Nanobody design against a STAS/SEC14 domain-containing protein

The target was a STAS/SEC14 domain-containing protein from Gammaproteobacteria.

Target sequence: MLRIAPFKSDAEHVVPLEVDGEIGAQDFSNIVSTIEKRLEQHDTLRLYVEIKSLGGMSASTVFSELKDSIKHWDRFDKLAVVTDVEGVRTATTVIDKLAPKLECKTYRFDERESARQWVTA

Starting nanobody, numbered sequentially along the chain: EVKLVESGGGLVQPGGSLRLSCAASGSTSTILLMGWYRQTPGKQRDLVADIVDDGLAEYGDSVKGRFTISRDNTKNTVYLQMNSLKPEDTAVYYCYGVDTDSSNYWGQGTQVTVSS

The predicted pose of the binder on its target:
Amino acid sequence: MLRIAPFKSDAEHVVPLEVDGEIGAQDFSNIVSTIEKRLEQHDTLRLYVEIKSLGGMSASTVFSELKDSIKHWDRFDKLAVVTDVEGVRTATTVIDKLAPKLECKTYRFDERESARQWVTA
Amino acid sequence: EVKLVESGGGLVQPGGSLRLSCAASGSTSTILLMGWYRQTPGKQRDLVADIVDDGLAEYGDSVKGRFTISRDNTKNTVYLQMNSLKPEDTAVYYCYGVDTDSSNYWGQGTQVTVSS
Repeated sequence: MLRIAPFKSDAEHVVPLEVDGEIGAQDFSNIVSTIEKRLEQHDTLRLYVEIKSLGGMSASTVFSELKDSIKHWDRFDKLAVVTDVEGVRTATTVIDKLAPKLECKTYRFDERESARQWVTA
Repeated sequence: EVKLVESGGGLVQPGGSLRLSCAASGSTSTILLMGWYRQTPGKQRDLVADIVDDGLAEYGDSVKGRFTISRDNTKNTVYLQMNSLKPEDTAVYYCYGVDTDSSNYWGQGTQVTVSS
């Protein structure tokens, strides 16, 4: 499941996402709709993603599918990923190589406050 | 179109070793990420190990210390050395890869069976 998650700040240029298990096509469509609406209100956006589980998907597959679904990736400048799931460091490295204008950082769940501070700065 | 071809699976006794290989064909560039997932019937695929073209690697908790992943970028080939095998390692092992255009590829899978 991929959904919009609560974010403690009123930073509307940060899109907060939660991933918990398998992600369906409707989940991607809902997120894309939200992002496109926020791009009408903001010149650039940022992503804050908490990953609890991937349901057997690789993190690289998830981000590749999201990248293919969103048309204006040049309008994103930061991605914070919060997870204890294995394989995320390698996936983050792939993302940096595929989207070089996007600054990407990975945090563990016990570092969530640092992730929120970095992505809003 | 990139195709991933696994080899090296089979039947082995507990405590034994196997070496898996996966070659990517149909690409003129280095595949950015290569690795393995494994699956038992009725369960989701789990990360075994993966490795980026610069050598950064990650392992699933259950195989850390026993399995070693490596790659040969000139051959677009990834290797998994599996030591100290346990019956719990019995699964179908799927190669996967991500190329420079963000396309994802999965192999057909190779069976590894650890049984006395």

All structures and binding outcomes here were predicted by computation rather than measured.

The first trial was V98W in the binder's CDR3, where valine only grazed the target's Ser60 and Val94. The modelled interface was more stable, and the variant became the baseline. Tryptophan packed against target Ser60, Phe63, Ser64, Ala91, Val94, Ile95 and Leu98. Its broad ring probably filled a largely hydrophobic space between helices that valine had left open.

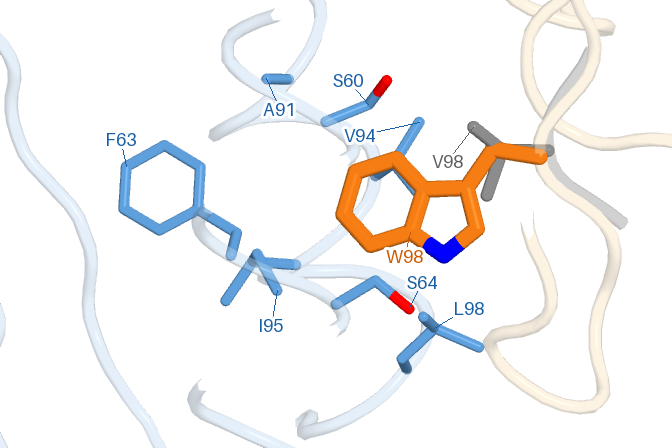
V98W with target Phe63, Ala91, Val94, Ile95 and Leu98, the old side chain in gray, the new one in orange and the target in blue. Dashes in these pictures mark polar contacts in a single prediction; the text goes by what most predictions agree on, which may be fewer bonds.

The second trial combined D54N in CDR2 with S103G in CDR3. Binder Asp54 formed a salt bridge with target Lys97, while Ser103 had no lasting contact. Expected binding was far weaker than the baseline's. The variant could not be placed reliably on the target, and the two swaps' effects could not be separated.

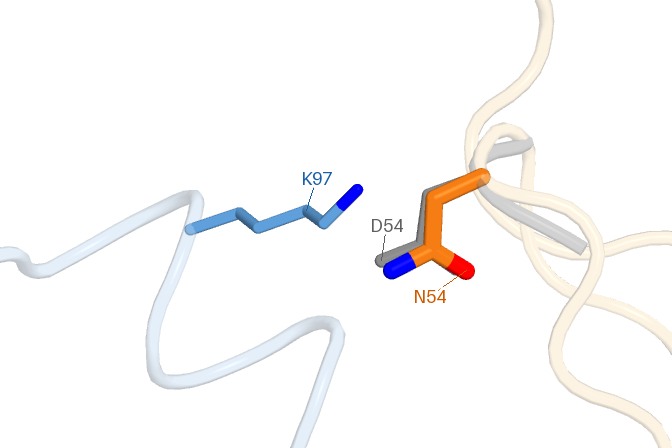
D54N near target Lys97, overlaid on the baseline pose.

Next came L33F in CDR1 with D53N in CDR2. Binder Leu33 brushed target Ser60, Thr90 and Val94, and Asp53 paired with Lys97. According to the model, binding decreased sharply. No dependable pose emerged; crowding by the ring, the missing charge or both may have been responsible.

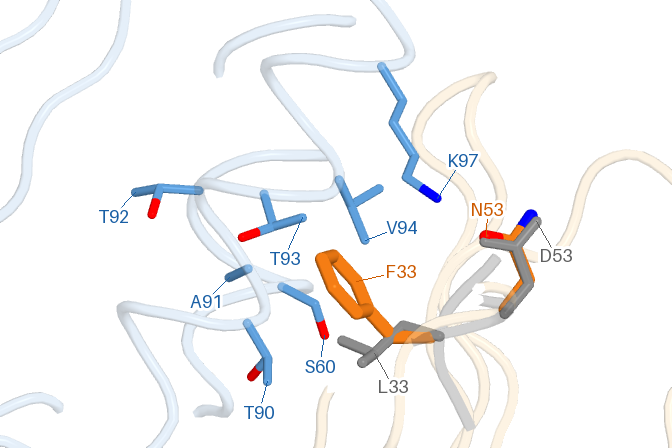
L33F and D53N near target Thr90, Val94 and Lys97, overlaid on the baseline pose.

L56P replaced a CDR2 leucine resting on target Thr90 and Thr93. Predicted binding deteriorated badly, leaving no clear arrangement of the complex. Proline restricts the backbone and lacks an amide hydrogen, so it may have distorted the loop.

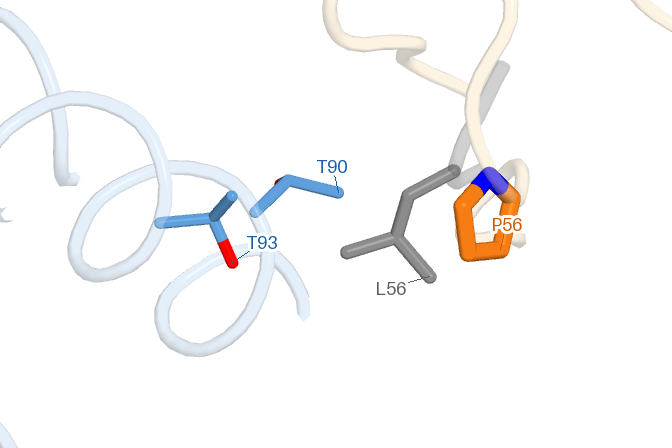
L56P near target Thr90 and Thr93, overlaid on the baseline pose.

D54E lengthened the binder side chain that paired with target Lys97. Compared with the baseline, the variant showed a large loss of predicted affinity. Its pose was uncertain even though the charge was retained, a result the contacts did not explain.

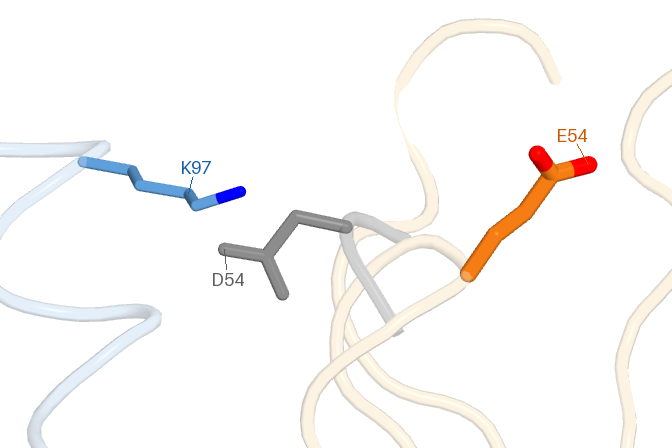
D54E near target Lys97, overlaid on the baseline pose.

L32W enlarged a CDR1 leucine lying against target Val94 and Leu98. The modelled interface was much less stable, with no trustworthy pose. Leucine already suited this hydrophobic patch, and there may have been no room for a second tryptophan next to binder Trp98.

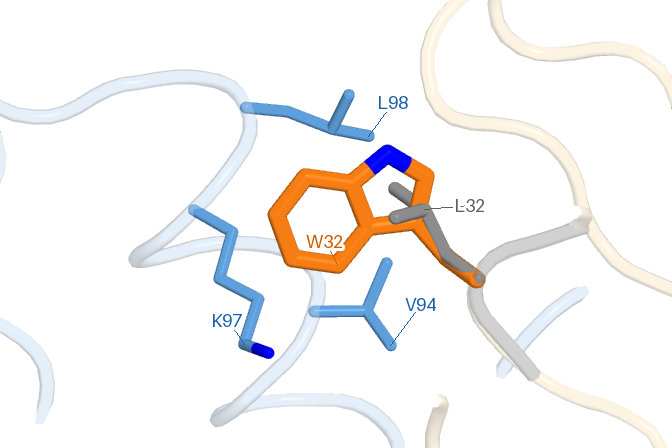
L32W near target Val94, Lys97 and Leu98, overlaid on the baseline pose.

The seventh trial paired D50Q in CDR2 with T100S in CDR3. Binder Asp50 packed and hydrogen-bonded against target Thr90, while Thr100 only skimmed Leu98. Expected binding was stronger than the baseline's, and both swaps were carried forward. Gln50 kept the Thr90 bond and added one to the target's Gly87 backbone, Ser100 still skimmed Leu98, and binder Glu58 settled against target Arg89 and Thr90. Glutamine's longer reach may have helped, but neither swap was tested alone.

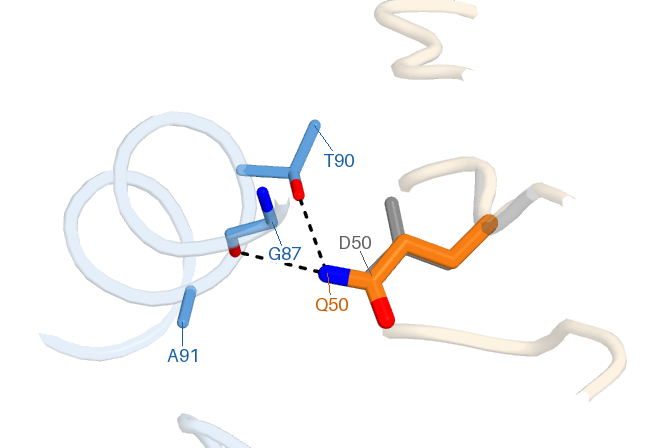
D50Q with target Gly87, Thr90 and Ala91.

W98R replaced the binder tryptophan nestled among target Phe63, Ala91, Val94, Ile95 and Leu98. According to the model, binding fell steeply, and no pose was convincing. Arginine probably brought a charge into an oily site while giving up the ring's packing.

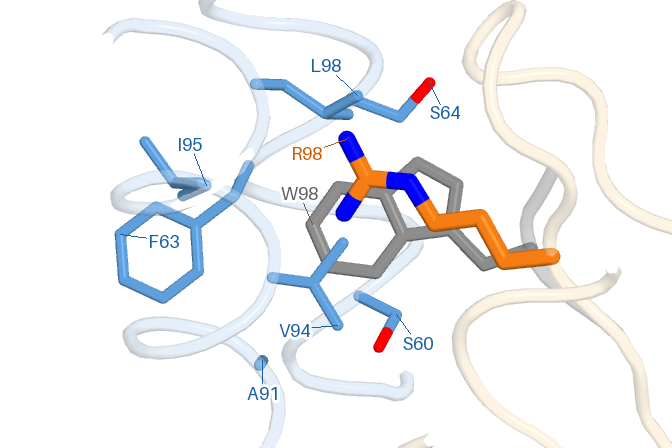
W98R with target Phe63, Ala91, Val94, Ile95 and Leu98.

D54S removed the charge that binder Asp54 offered to target Lys97. Predicted binding stayed about the same, and the baseline was kept. Serine made no stable contact, while binder Trp98 and Asn104 gained hydrogen bonds to target Ser64 and Ser60, respectively. This salt bridge appeared dispensable, perhaps because binder Asp53 also served Lys97.

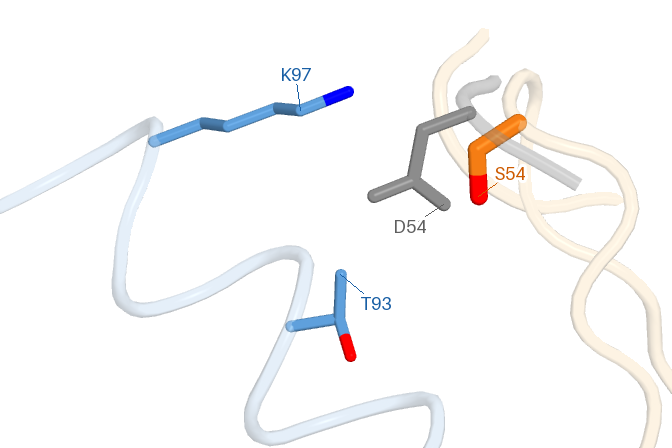
D54S near target Thr93 and Lys97.

L33R and L56M were tried together. Binder Leu33 sat against target Val94, and Leu56 against Thr90 and Thr93. The variant showed a large loss of computed affinity relative to the baseline and had no reliable pose. A charge beside Val94 seemed the likelier cause, though methionine could not be ruled out.

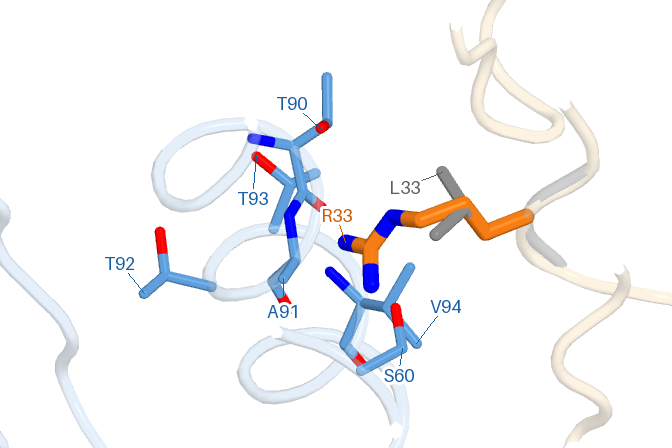
L33R near target Thr90, Ala91 and Val94, overlaid on the baseline pose.

W98S put a small polar residue in place of the binder ring that spanned target Phe63, Val94 and their neighbors. The predicted interface was far less stable, and the binder's placement was unresolved. Serine presumably left the hydrophobic space empty, offering even less nonpolar surface than the original valine.

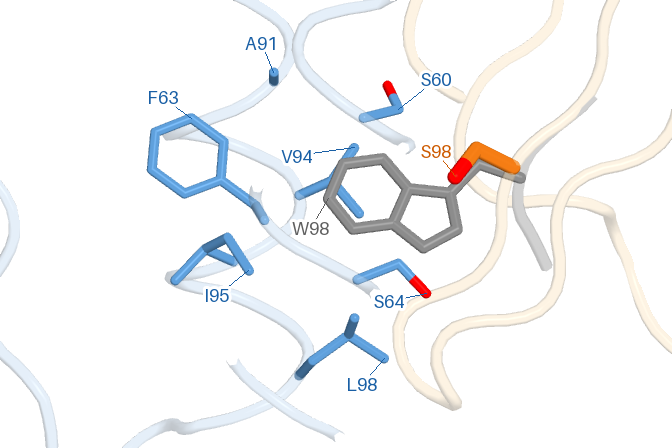
W98S near target Phe63, Val94, Ile95 and Leu98, overlaid on the baseline pose.

V52K changed a CDR2 valine that lay on target Thr90. Expected binding was much weaker than the baseline's, without a credible pose. Lysine may have been too long for this spot, and its charge could have been repelled by target Lys97.

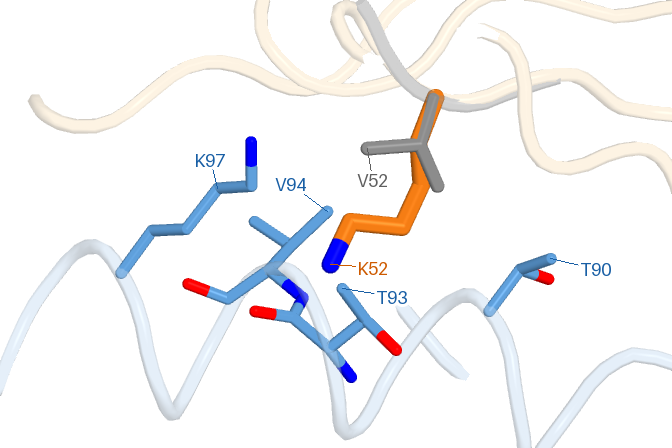
V52K near target Thr90, Val94 and Lys97, overlaid on the baseline pose.

Y96L altered the base of CDR3, where tyrosine packed against target Ser60 and hydrogen-bonded to it and to the Thr61 backbone. According to the model, binding increased, and this variant became the baseline. Leucine made only glancing contact with target Ser58 and Ser60, but binder Asn104 now bonded to Ser60's side chain and backbone, and binder Leu33 reached target Thr90. The smaller residue may have let its neighbors settle more closely.

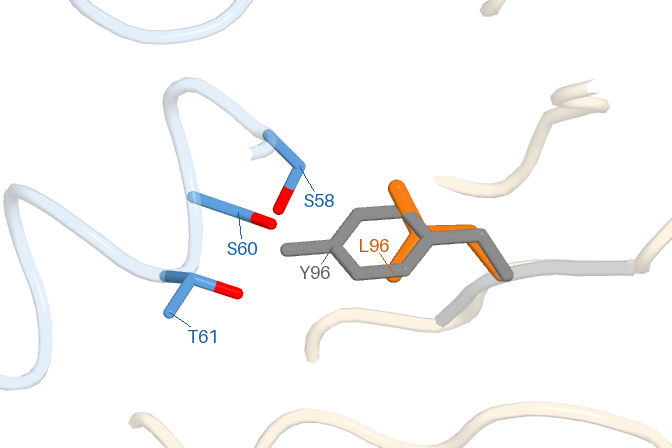
Y96L with target Ser58, Ser60 and Thr61.

D99S changed a CDR3 aspartate that hardly reached target Leu98. Predicted binding persisted essentially unchanged, and the swap was not kept. Serine had no regular target partner, suggesting that this side chain contributed little.

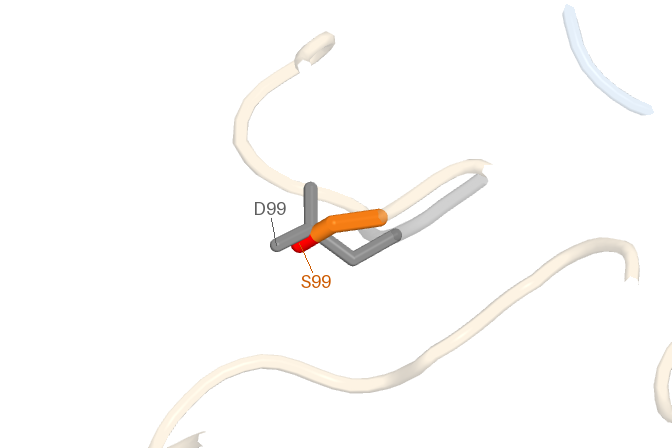
D99S, with no target residue close enough to be drawn.

L56D came with A57T, both in CDR2. Binder Leu56 packed against target Thr90 and Thr93, and Ala57 lightly touched Thr90. The variant showed no appreciable change in predicted affinity, so the baseline stood. Asp56 formed a salt bridge with target Arg89, and Thr57's backbone hydrogen-bonded to the same residue. These gains may have been offset by losing the leucine's packing and a salt bridge between binder Lys64 and target Glu86.

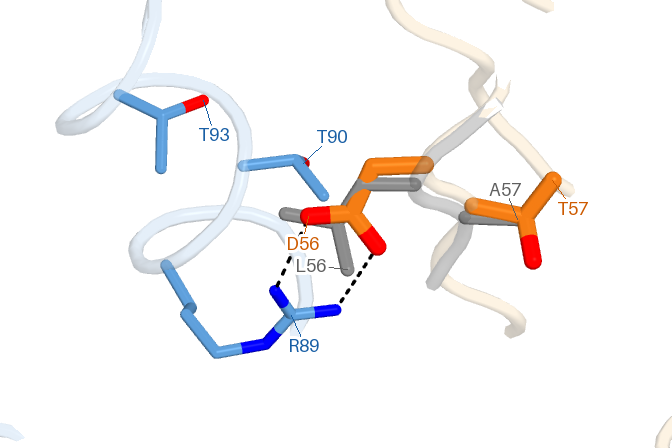
L56D and A57T with target Arg89, Thr90 and Thr93.

Another CDR2 trial joined D54P with Y59I. Binder Asp54 paired with target Lys97, and Tyr59 grazed Glu86. The modelled interface was about as stable as before, and neither swap was retained. Pro54 had no consistent contact, and Ile59 still only grazed target Glu86. As with serine, the salt bridge from position 54 seemed optional.

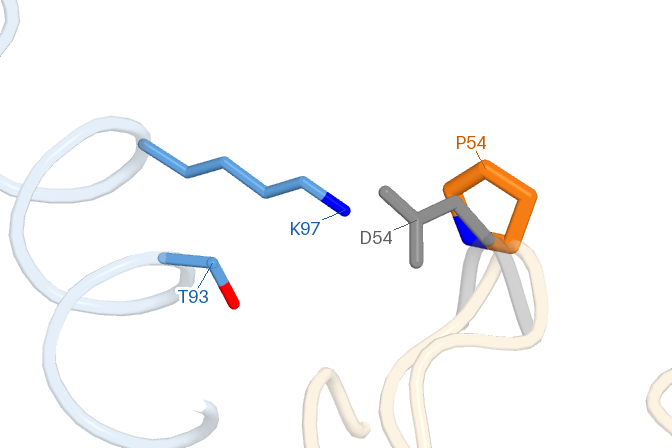
D54P near target Thr93 and Lys97.

L33H and D53S replaced the binder leucine on target Thr90 and Val94 and one of the aspartates paired with Lys97. Expected binding was far below the baseline's, with no well-defined pose. A polar ring may have suited Val94 poorly, or the salt bridge from Asp53 may have mattered; the pair could not distinguish these.

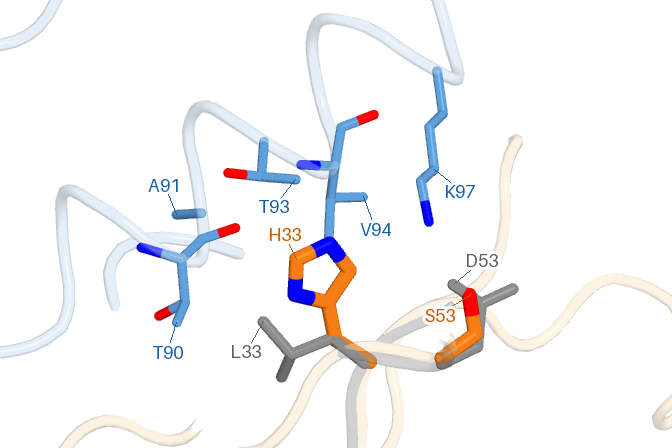
L33H and D53S near target Thr90, Val94 and Lys97, overlaid on the baseline pose.

D54E was then combined with W98I. Binder Asp54 engaged target Lys97, while Trp98 filled the space by Phe63 and Val94 and hydrogen-bonded to Ser64. According to the model, binding dropped heavily, and the pose was again indeterminate. Isoleucine probably covered less of the site, but D54E had caused a similar drop alone, so this said little about isoleucine.

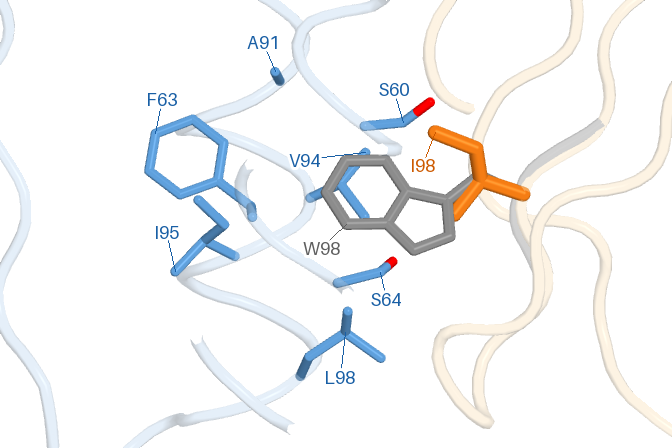
W98I near target Phe63, Ser64, Val94 and Leu98, overlaid on the baseline pose.

S102E changed a CDR3 serine that touched target Lys67 and hydrogen-bonded through its backbone to Ser64. Predicted binding held roughly level, and the baseline remained. Glutamate kept those contacts, reached target Leu98 and formed a salt bridge with Lys67. It also approached the target's Asp68, whose like charge may have cancelled the gain.

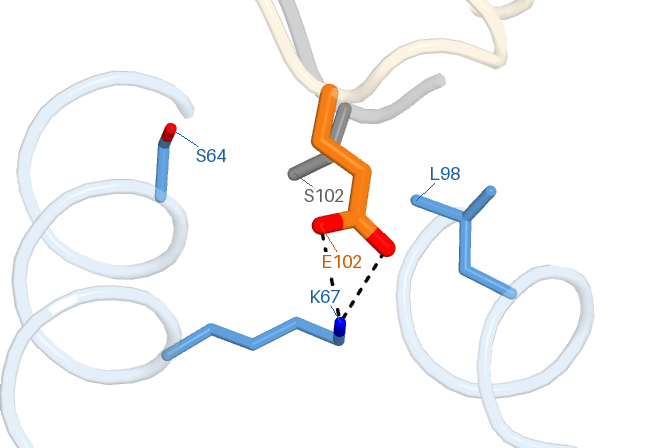
S102E with target Ser64, Lys67 and Leu98.

The best design overall carried D50Q, Y96L, V98W and T100S, and was predicted to bind far better than the starting nanobody.

Final sequence: EVKLVESGGGLVQPGGSLRLSCAASGSTSTILLMGWYRQTPGKQRDLVAQIVDDGLAEYGDSVKGRFTISRDNTKNTVYLQMNSLKPEDTAVYYCLGWDSDSSNYWGQGTQVTVSS

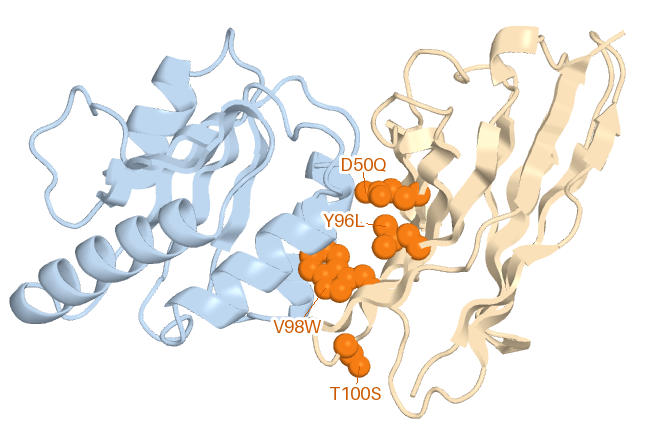
The final complex, with the target in pale blue, the binder in pale orange and side chains that differ from the start as orange spheres.

The predictions favored a hydrophobic center with polar contacts around it. Binder Trp98 anchored the site lined by target Phe63, Ala91, Val94, Ile95 and Leu98, flanked by the modest aliphatic side chains of binder Leu32, Leu33 and Val52. Binder Gln50 and Glu58 hydrogen-bonded to the target stretch from Gly87 to Thr90. On the other side, leucine was preferred to tyrosine at binder position 96, with binder Asn104 bonding to target Ser60 and Ser64. Binder Asp53 and Asp54 met target Lys97, although Asp54 could give way to serine, and new salt bridges to target Arg89 or Lys67 brought no net predicted gain.

The predictions argued against arginine or serine at binder position 98, tryptophan at 32, lysine at 52, glutamate at 54 and proline at 56. They also favored keeping Leu33 and Asp53, though less firmly, since those residues were only ever changed in double swaps.